The surface we are looking at is a patch of helices and loops, with charged and greasy side chains intermingled, on a Mini-ribonuclease 3-like protein from Fusobacteriaceae. Our binder is an antibody Fv. Every structure and outcome here is a model's prediction, and experiments might tell a different story.

The target: MVNIDLKDAGGLPLAYLGDAVWELTVREYFVEKGYKINTMNKKVKKLVNAKAQSVIFKSILEDLDEDYKAVARRAKNSNIKSFPRSCSIMEYREATAFEALIAAFYINGETCRIKKILENHISEGEK

The starting antibody: VH: EVQLQQSGPELVKPGASVKVSCKASGYGFKINSAYWVKQSHGKSLEWIGYIDASVNLVSYNQKFKGKATLTVDKSSSTAFMHLNSLTSEDSAVYYCARQRPFSRDYKVYWGQGTSVTVSS VL: DIVLTQSPASLAVSLGQRATISCKASQSLLGVVQNFLNWYQQKPGQPPKLLIYAGSNLASAIPARFSGSGSGTDFTLNIHPVQEEDAATYYCQQHLNLPYTFGGGTKLEIK

The predicted pose of the binder on its target:
């Protein structure tokens, strides 16, 4: 049994885990829809990138419990030494915070919340 | 110190509706999510549904779809459960509950319960 | 739906002895990092009180005479030594998959 205290967990280690959880969630969703692999890869990449994750982060932050906001804050304020040219430093920080939140939800067993977040950001034609 | 305060007991006739409220008291604790549970006299607990207003998620136990409607008023930090078309089988104590996610002191906060009695 | 089967439905235990309550799940409650099983105590006229979370972790302010064990599908609540205030009904509850479900309950009486 993994024992993680989310009050003390580092933001970057959580983001590392959350990156995998988010991608898994997105991939599962589109696999269940039966897309061809090339189409599925394009749809997954639209949601598994820093710009998309920054948008999603901003859409959920205000309504979160303070405990979750603290996790996001620690991840957003991490010492980031480099980031992809495809996004701004702020977008990358927000994407990191998003991934840390996804990890926290996952550890707490709130997988339905993660799936709903995904569904809220899927275009209507892809549902 | 933290309490979920539920609305008072209801005595109603068959076919009526009731709306049960659940509000956090004692600190600036937001109610963005809540579970609802039914307990008939002398019986086990039944999970009715879950609402998470932060992501507009509402999930119902299939048994209670069409019977219960869950909402949250974010401005008053109050969760609500509306029960419609009441019958004697709806007579029970109804609880709201909420988990605190981030503690070595993992906690589930429970309201005191709301007794609903459906009597002809 | 995940079915939780508690046994026994009731038991009577002498003061100071051990009470053992079983909860069996129709499918594994082990998630990625923890078991999603809680144990509750409920006395008449009161809401449930959390005793054990994640199968084996003692909840805040709960006496050490309560312990939980097991993983996956088989879980056990132990109370040792049993005291008079332990007379209550005990429920297991899973929160791995919606709908969340409860066991049928085990009524503990003190002889």
């Amino acid at each position: 049994m993994v024992n993680i205290d989310l009050k003390d967990a580092g933001g970057l280690p959580l983001a590392y885990l959350g990156d995998a959880v988010w991608e898994l969630t997105v991939r599962e969703y589109f696999v269940e829809k039966g897309y061809k692999i090339n189409t599925m890869n394009k749809k997954v990449k639209k949601l598994v990138n820093a710009k998309a994750q920054s948008v999603i982060f901003k859409s959920i932050l205000e309504d979160l419990d303070e405990d979750y906001k603290a996790v996001a804050r620690r991840a957003k304020n991490s010492n980031i030494k480099s980031f992809p040219r495809s996004c701004s430093i702020m977008e990358y920080r927000e994407a990191t915070a998003f991934e840390a939140l996804i990890a926290a939800f996952y550890i707490n067993g709130e997988t339905c919340r993660i799936k709903k977040i995904l569904e809220n950001h899927i275009s209507e034609g892809e549902k | 110190e933290v309490q979920l305060q539920q609305s008072g007991p209801e005595l109603v006739k068959p076919g009526a509706s009731v709306k049960v409220s659940c509000k956090a008291s004692g600190y600036g604790f937001k109610i963005n999510s809540a579970y609802w549970v039914k307990q008939s006299h002398g019986k086990s607990l039944e999970w009715i549904g879950y609402i998470d207003a932060s992501v507009n998620l509402v999930s119902y136990n299939q048994k209670f779809k069409g019977k219960a409607t869950l909402t949250v008023d974010k401005s008053s930090s109050t969760a609500f459960m509306h029960l419609n078309s009441l019958t004697s089988e709806d007579s029970a104590v109804y609880y709201c509950a909420r988990q605190r996610p981030f503690s070595r002191d993992y906690k589930v906060y429970w309201g005191q319960g709301t007794s609903v009695t459906v009597s002809s | 739906d995940i079915v939780l089967t508690q046994s026994p439905a009731s038991l009577a235990v002498s003061l100071g002895q051990r009470a053992t309550i079983s909860c069996k799940a129709s499918q594994s409650l082990l998630g990625v990092v923890q078991n999603f099983l809680n144990w509750y105590q409920q006395k008449p006229g009161q809401p449930p009180k959390l005793l054990i979370y994640a199968g084996s972790n003692l909840a805040s302010a709960i006496p050490a005479r309560f312990s939980g064990s097991g993983s996956g599908t088989d879980f056990t609540l132990n109370i040792h030594p049993v005291q008079e205030e332990d007379a209550a009904t005990y429920y297991c509850q899973q929160h791995l998959n919606l709908p969340y479900t409860f066991g049928g309950g085990t009524k503990l009486e003190i002889k």

H: and L: mark the antibody's heavy and light chains, each numbered sequentially, and residues without a prefix belong to the target. Each trial is compared with the parent, the best design so far.

## Trial 1

We begin with H:Y50N and H:V55D in CDR-H2, plus L:V32I in CDR-L1, and the variant underperforms in silico. Neither it nor the starting antibody can be placed reliably on the target, so contacts offer no explanation.

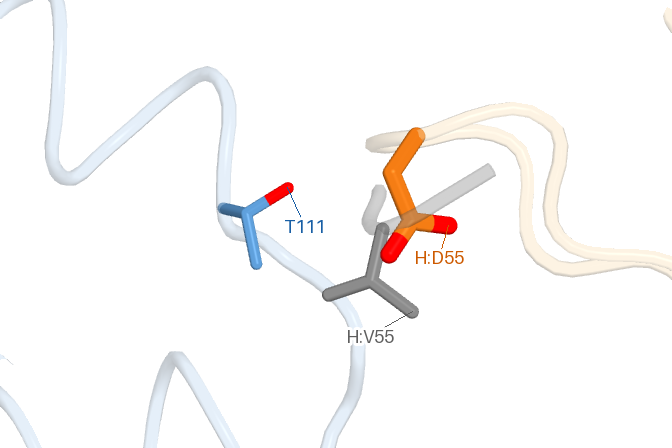
H:V55D near Thr111, with the parent overlaid on the variant's pose; close-ups show old side chains gray, new ones orange and target residues blue. Each close-up shows one of several predicted models, with close polar atoms joined by dashes; the text goes by what most predictions agree on, which may be fewer bonds.

## Trial 2

H:D52Q and H:S54Y, both in CDR-H2, are predicted to destabilize the complex. A charge goes and a ring arrives, but with the placement still uncertain, we cannot say which matters.

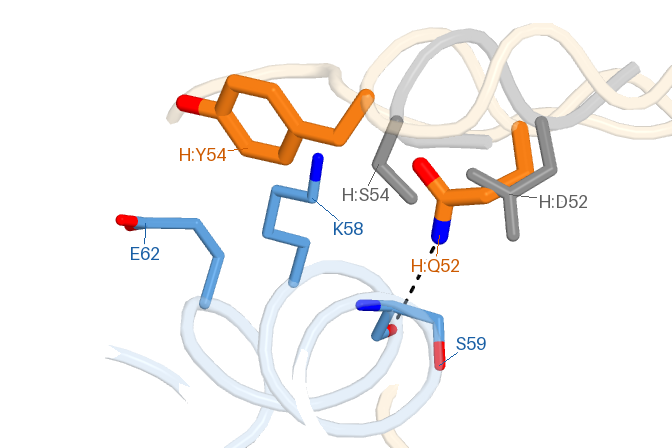
H:S54Y and H:D52Q near Lys58, Ser59 and Glu62, with the parent overlaid on the variant's pose.

## Trial 3

The single swap L:V32F outperforms the parent in silico and is kept. We now have a credible pose, in which the new ring lies against Ala20, Leu24 and Tyr106, and the residue also makes a backbone-mediated hydrogen bond with Tyr106. A larger hydrophobic side chain plausibly helps CDR-L1 settle onto this greasy patch.

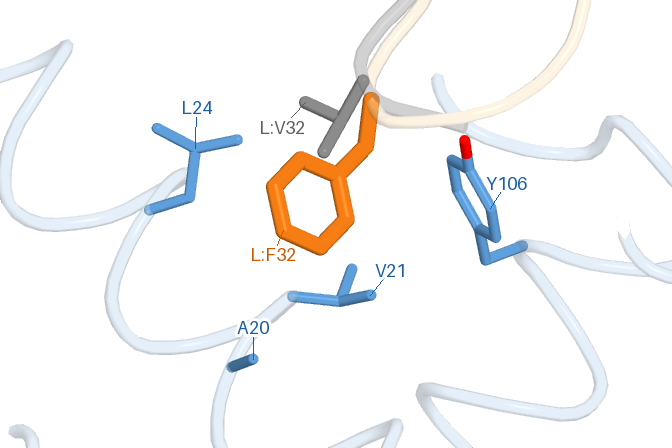
L:V32F with Ala20, Val21, Leu24 and Tyr106, the parent overlaid on the variant's pose.

## Trial 4

Together, H:S54A, H:S103T and L:N97D are predicted to stabilize the complex greatly, and all are carried forward. H:Ala54 rests against Asp63, as the serine did. In CDR-H3, H:Thr103 trades a glancing contact with Leu6 for a hydrogen bond to the Ile4 backbone. In CDR-L3, L:Asp97 gives up the asparagine's hydrogen bond to Lys115 and just grazes Cys112.

Elsewhere, H:Lys74 meets Asp63, and L:Gln34 and L:Phe36 reach Ile107 and Asn108, while some other contacts fade. The gain may reflect this broad resettling, and no single swap can claim it.

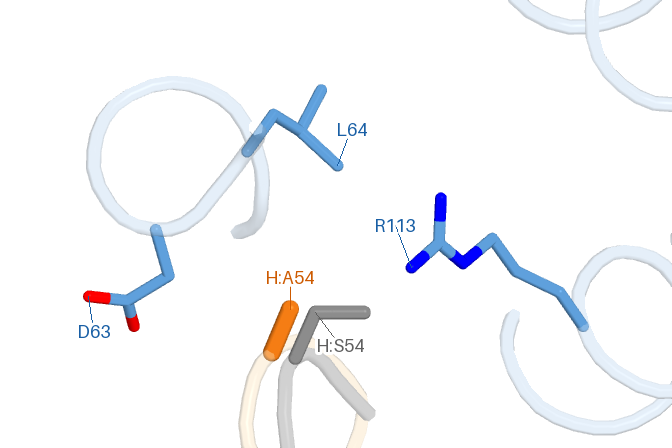
H:S54A with Asp63, Leu64 and Arg113.

## Trial 5

Next come H:S33T in CDR-H1 and L:V33A in CDR-L1. The pair outperforms in silico, giving us a new parent. H:Thr33 brushes Arg113, where the serine had no lasting contact, and L:Ala33 touches Val2, as the valine did. Such small changes hardly explain the gain.

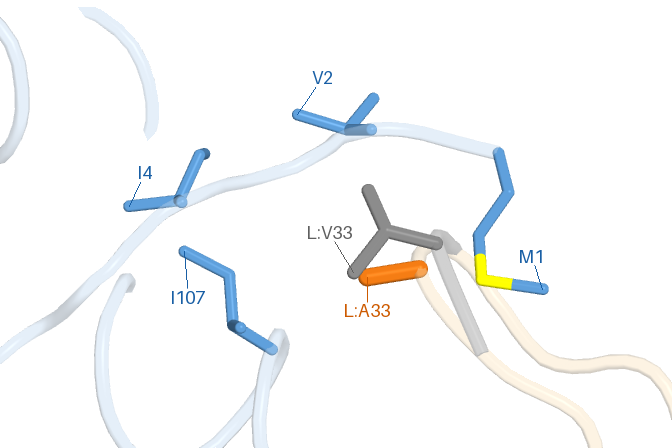
L:V33A with Met1, Val2, Ile4 and Ile107.

## Trial 6

With H:T33L and H:R98L, the design underperforms badly in silico. H:Leu33 leans on Glu110 instead of brushing Arg113. In CDR-H3, leucine cannot replace the salt bridge from H:Arg98 to Asp65, and H:Asn32 and H:Lys74 also let go of Asp63. Losing hold of this acidic stretch is a likely cost, though the swaps are not separated.

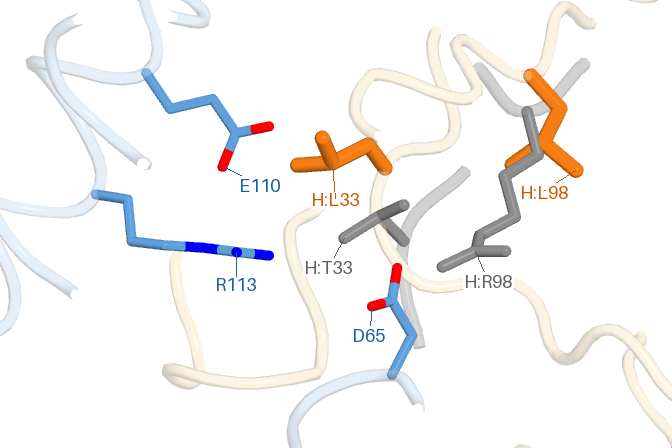
H:T33L and H:R98L with Asp65, Glu110 and Arg113.

## Trial 7

H:R100E and H:R104Y, both in CDR-H3, are predicted to destabilize the complex severely. H:Arg100 forms a salt bridge with Asp67, despite sitting close to Lys7, and glutamate puts a negative charge beside that same aspartate. H:Tyr104 stays against Asp5 but loses the arginine's bridges to Asp5 and Asp8. The charge reversal is a natural suspect, although we never see it alone.

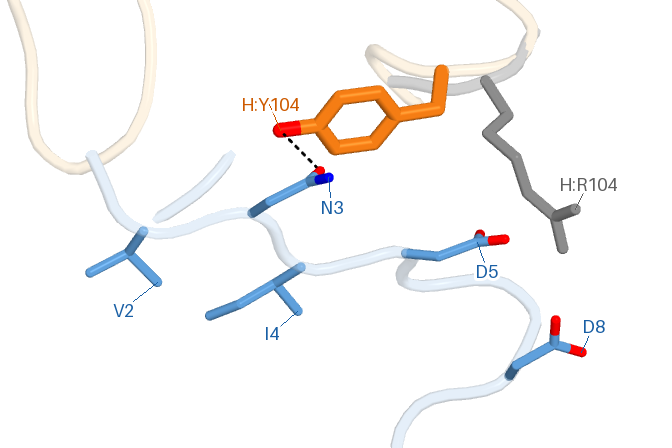
H:R104Y with Val2, Asn3, Ile4, Asp5 and Asp8.

## Trial 8

Now we try H:Y50F and H:D52E, and the variant underperforms by a wide margin in silico. H:Phe50 moves from the fringe of Glu110 onto Cys112. H:Glu52 keeps the aspartate's salt bridge to Arg113, while H:Val55 loses touch with that arginine. Perhaps the longer acid crowds the site, or the tyrosine's hydroxyl is missed; the contacts do little to explain so large a drop.

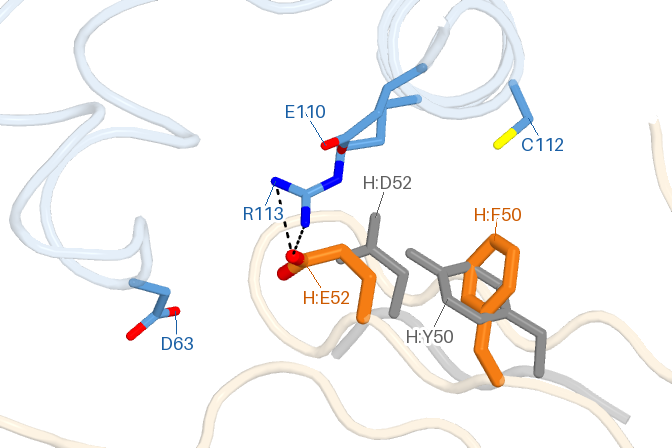
H:D52E and H:Y50F with Asp63, Glu110, Cys112 and Arg113.

## Trial 9

Reverting with L:F32V leaves predicted stability about unchanged, and the parent stays. By now the phenylalanine touches Val2, Ile4, Leu17, Tyr106 and Ile107. Valine keeps only Val2 and Tyr106, but adds a hydrogen bond between its backbone and that of Val2. The ring that helped earlier seems dispensable in this background.

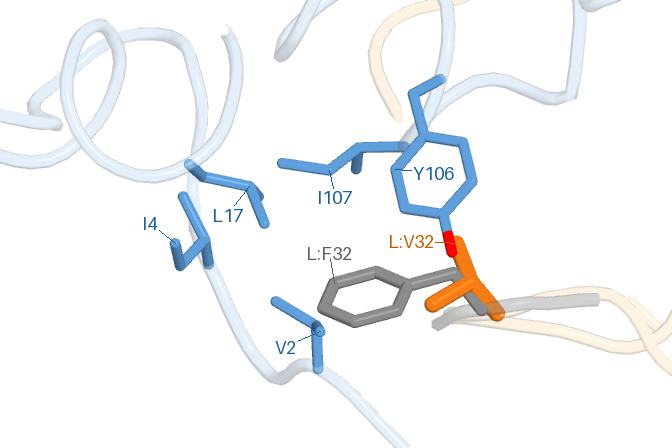
L:F32V with Val2, Ile4, Leu17, Tyr106 and Ile107.

## Trial 10

H:R104G with L:L96V performs on a par with the parent in silico, and neither is adopted. Position L:96 only skims Gly109 either way. Glycine, though, gives up the salt bridges to Asp5 and Asp8 with no evident net penalty. They look optional, which strengthens our suspicion of H:R100E in trial 7.

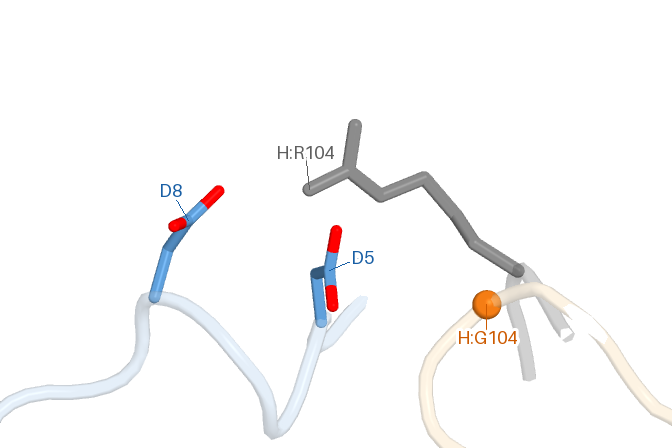
H:R104G with Asp5 and Asp8.

## Trial 11

In CDR-L1, L:N35M and L:F36D are predicted to destabilize the complex sharply. Position L:35 stays at the edge of Met1. L:Phe36 covers Asn108 and Gly109, whereas the aspartate finds no steady partner, and neighbouring residues lose Leu17 and Val2. Replacing a broad ring with a small charged group probably loosens the loop, though the methionine may contribute.

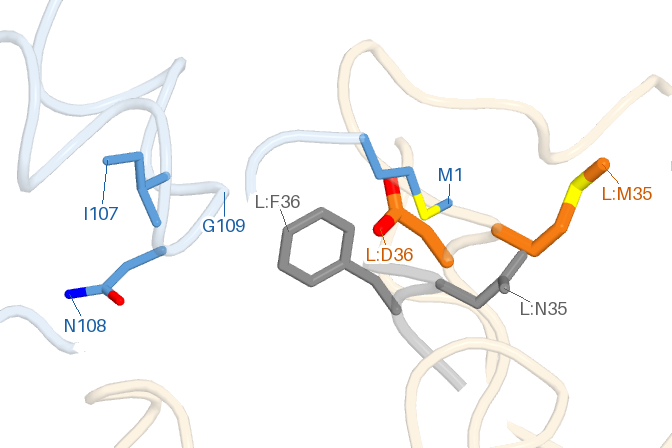
L:F36D and L:N35M with Met1, Ile107, Asn108 and Gly109.

## Trial 12

The combination of H:A54S, L:F32A and L:A33V underperforms in silico. H:Ser54 still meets Asp63, and L:Val33 adds Ile107 to its Val2 contact, but L:Ala32 retains only Tyr106. Alanine may be too small for this patch, although the other swaps also undo parts of earlier gains.

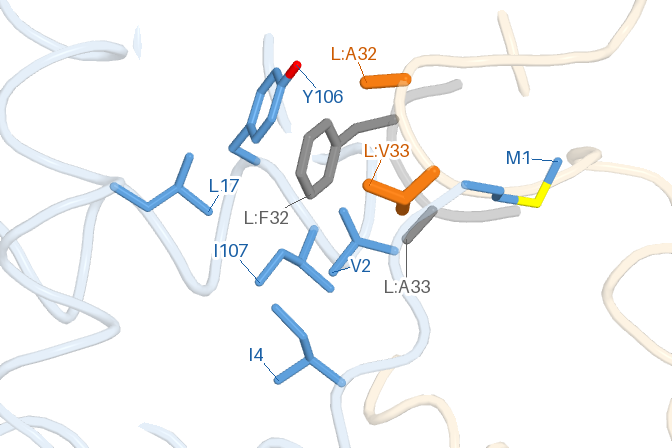
L:F32A and L:A33V with Val2, Ile4, Leu17, Tyr106 and Ile107.

## Trial 13

For H:D52N, H:R104M and L:N35Y, the prediction is a strongly destabilized complex. The variant has no dependable pose, so we can only reason from the parent. Since H:Arg104 appears expendable, neutralizing H:Asp52, the partner of Arg113, or adding bulk beside Met1 seems the likelier cause.

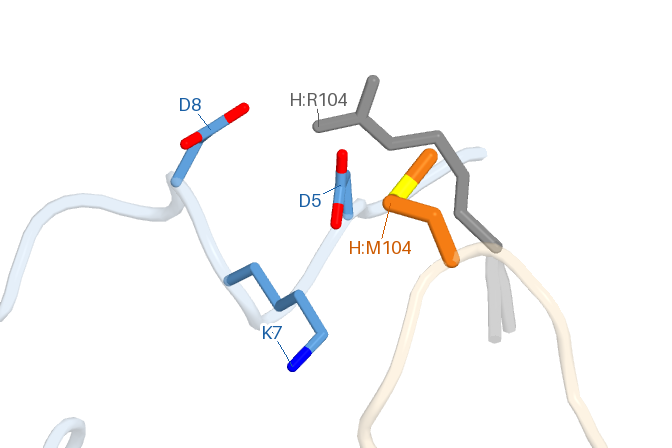
H:R104M near Asp5, Lys7 and Asp8, with the variant overlaid on the parent's pose.

## Trial 14

On its own, H:R98P underperforms in silico. The salt bridge to Asp65 disappears, as it did with leucine, and H:Arg104 loses Asp8. Both results suggest that this position needs its positive charge, though proline may also distort the base of CDR-H3.

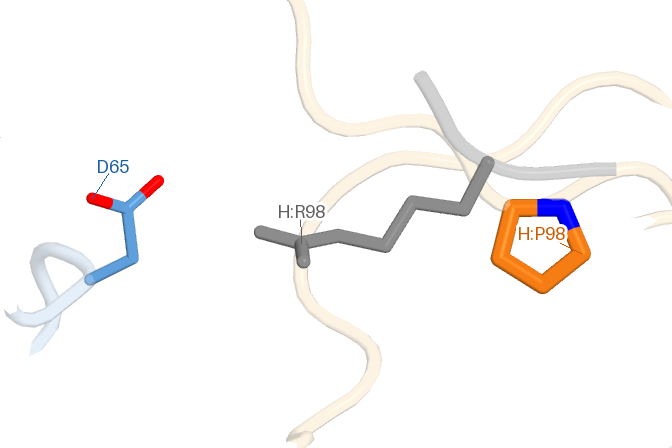
H:R98P with Asp65.

## Trial 15

H:P101R and H:R104K are predicted to destabilize the complex substantially. H:Pro101 nestles against Tyr68 and Asn108. The arginine leaves Tyr68 and forms hydrogen bonds with Asn3 and Asn108, while H:Lys104 touches Asp5 without a salt bridge. The whole pose shifts, and CDR-L1 loses Val2, Leu17 and Ile107, which may outweigh the new bonds.

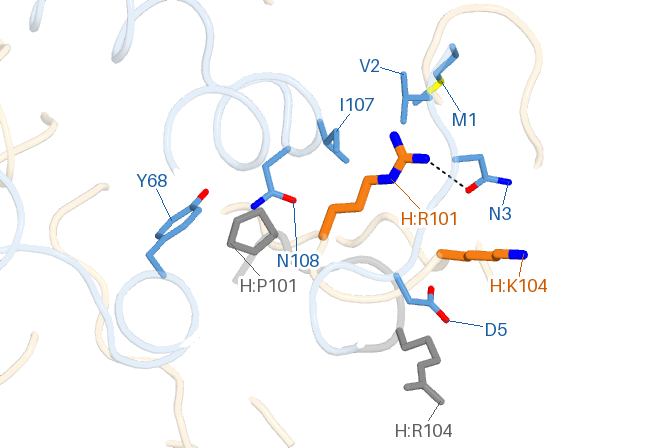
H:P101R and H:R104K with Asn3, Asp5, Tyr68 and Asn108.

## Trial 16

Pairing H:P101L with H:R104K underperforms the parent in silico. H:Leu101 contacts Asn108 and Glu110 but also leaves Tyr68, and the lysine again makes no salt bridge. Only position H:101 differs from the previous variant, so leucine is tolerated better than arginine. Proline's compact, rigid ring may fit better than either.

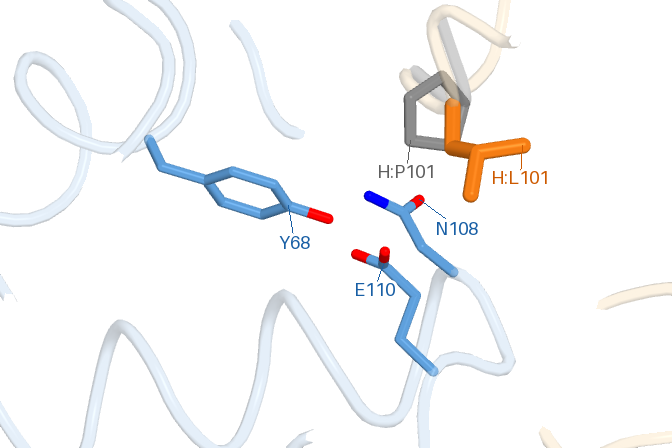
H:P101L with Tyr68, Asn108 and Glu110.

## Trial 17

H:N32R in CDR-H1 and L:P99I in CDR-L3 are predicted to stabilize the complex, and both are kept. H:Asn32 hydrogen-bonds to the backbone of Asp63; the arginine instead lies against that residue and pairs with its charge. Position L:99 has no lasting target contact before or after.

Meanwhile H:Tyr50 gains a hydrogen bond to Arg113 and H:Ala54 reaches Leu64, as contacts from H:Val55 to Lys116 and H:Leu57 to Cys112 lapse. The new salt bridge is an appealing explanation, but isoleucine could act indirectly through loop shape.

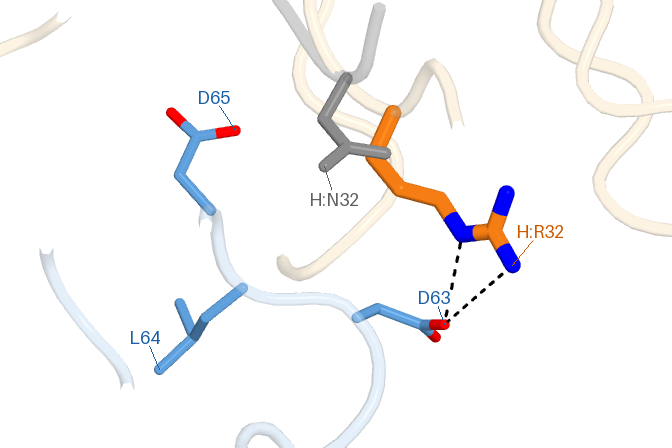
H:N32R with Asp63, Leu64 and Asp65.

## What this target wants

That last variant is our best design, and it far outperforms the start in silico, with a confidently modelled interface. It carries H:N32R, H:S33T, H:S54A, H:S103T, L:V32F, L:V33A, L:N97D and L:P99I.

The final antibody: VH: EVQLQQSGPELVKPGASVKVSCKASGYGFKIRTAYWVKQSHGKSLEWIGYIDAAVNLVSYNQKFKGKATLTVDKSSSTAFMHLNSLTSEDSAVYYCARQRPFTRDYKVYWGQGTSVTVSS VL: DIVLTQSPASLAVSLGQRATISCKASQSLLGFAQNFLNWYQQKPGQPPKLLIYAGSNLASAIPARFSGSGSGTDFTLNIHPVQEEDAATYYCQQHLDLIYTFGGGTKLEIK

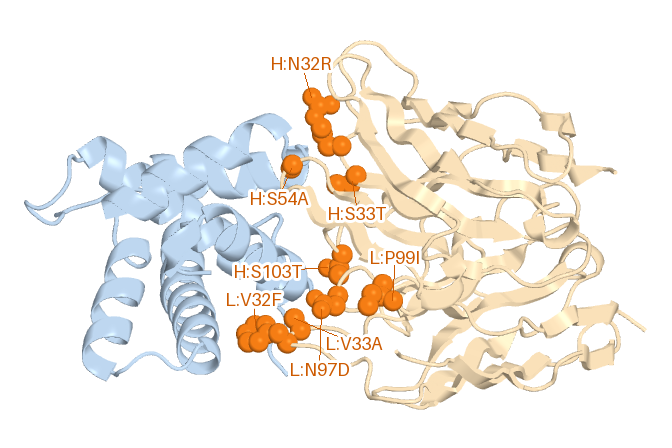
The final complex, with the target pale blue, the binder pale orange and side chains that differ from the start as orange spheres.

The predictions favor positive side chains facing the target's acidic stretch: H:Arg32 and the framework's H:Lys74 at Asp63, H:Arg98 at Asp65, and H:Arg100 at Asp67. At Arg113, they favor the short acid H:Asp52 alongside H:Tyr50.

Around these charges, they favor close nonpolar contact: H:Pro101 and H:Phe102 against Tyr68, the L:Phe36 ring over Asn108 and Gly109, and phenylalanine or valine at L:32 against Tyr106. In the final model, L:Asp97 also hydrogen-bonds along the backbone at Gly109, Thr111 and Cys112. The salt bridges from H:Arg104 appear optional.

Remembering that most swaps come in groups, the predictions advise against removing the charge at H:98, reversing it at H:100, lengthening or neutralizing H:Asp52, putting a long side chain at H:101, or stripping CDR-L1 of its hydrophobic bulk.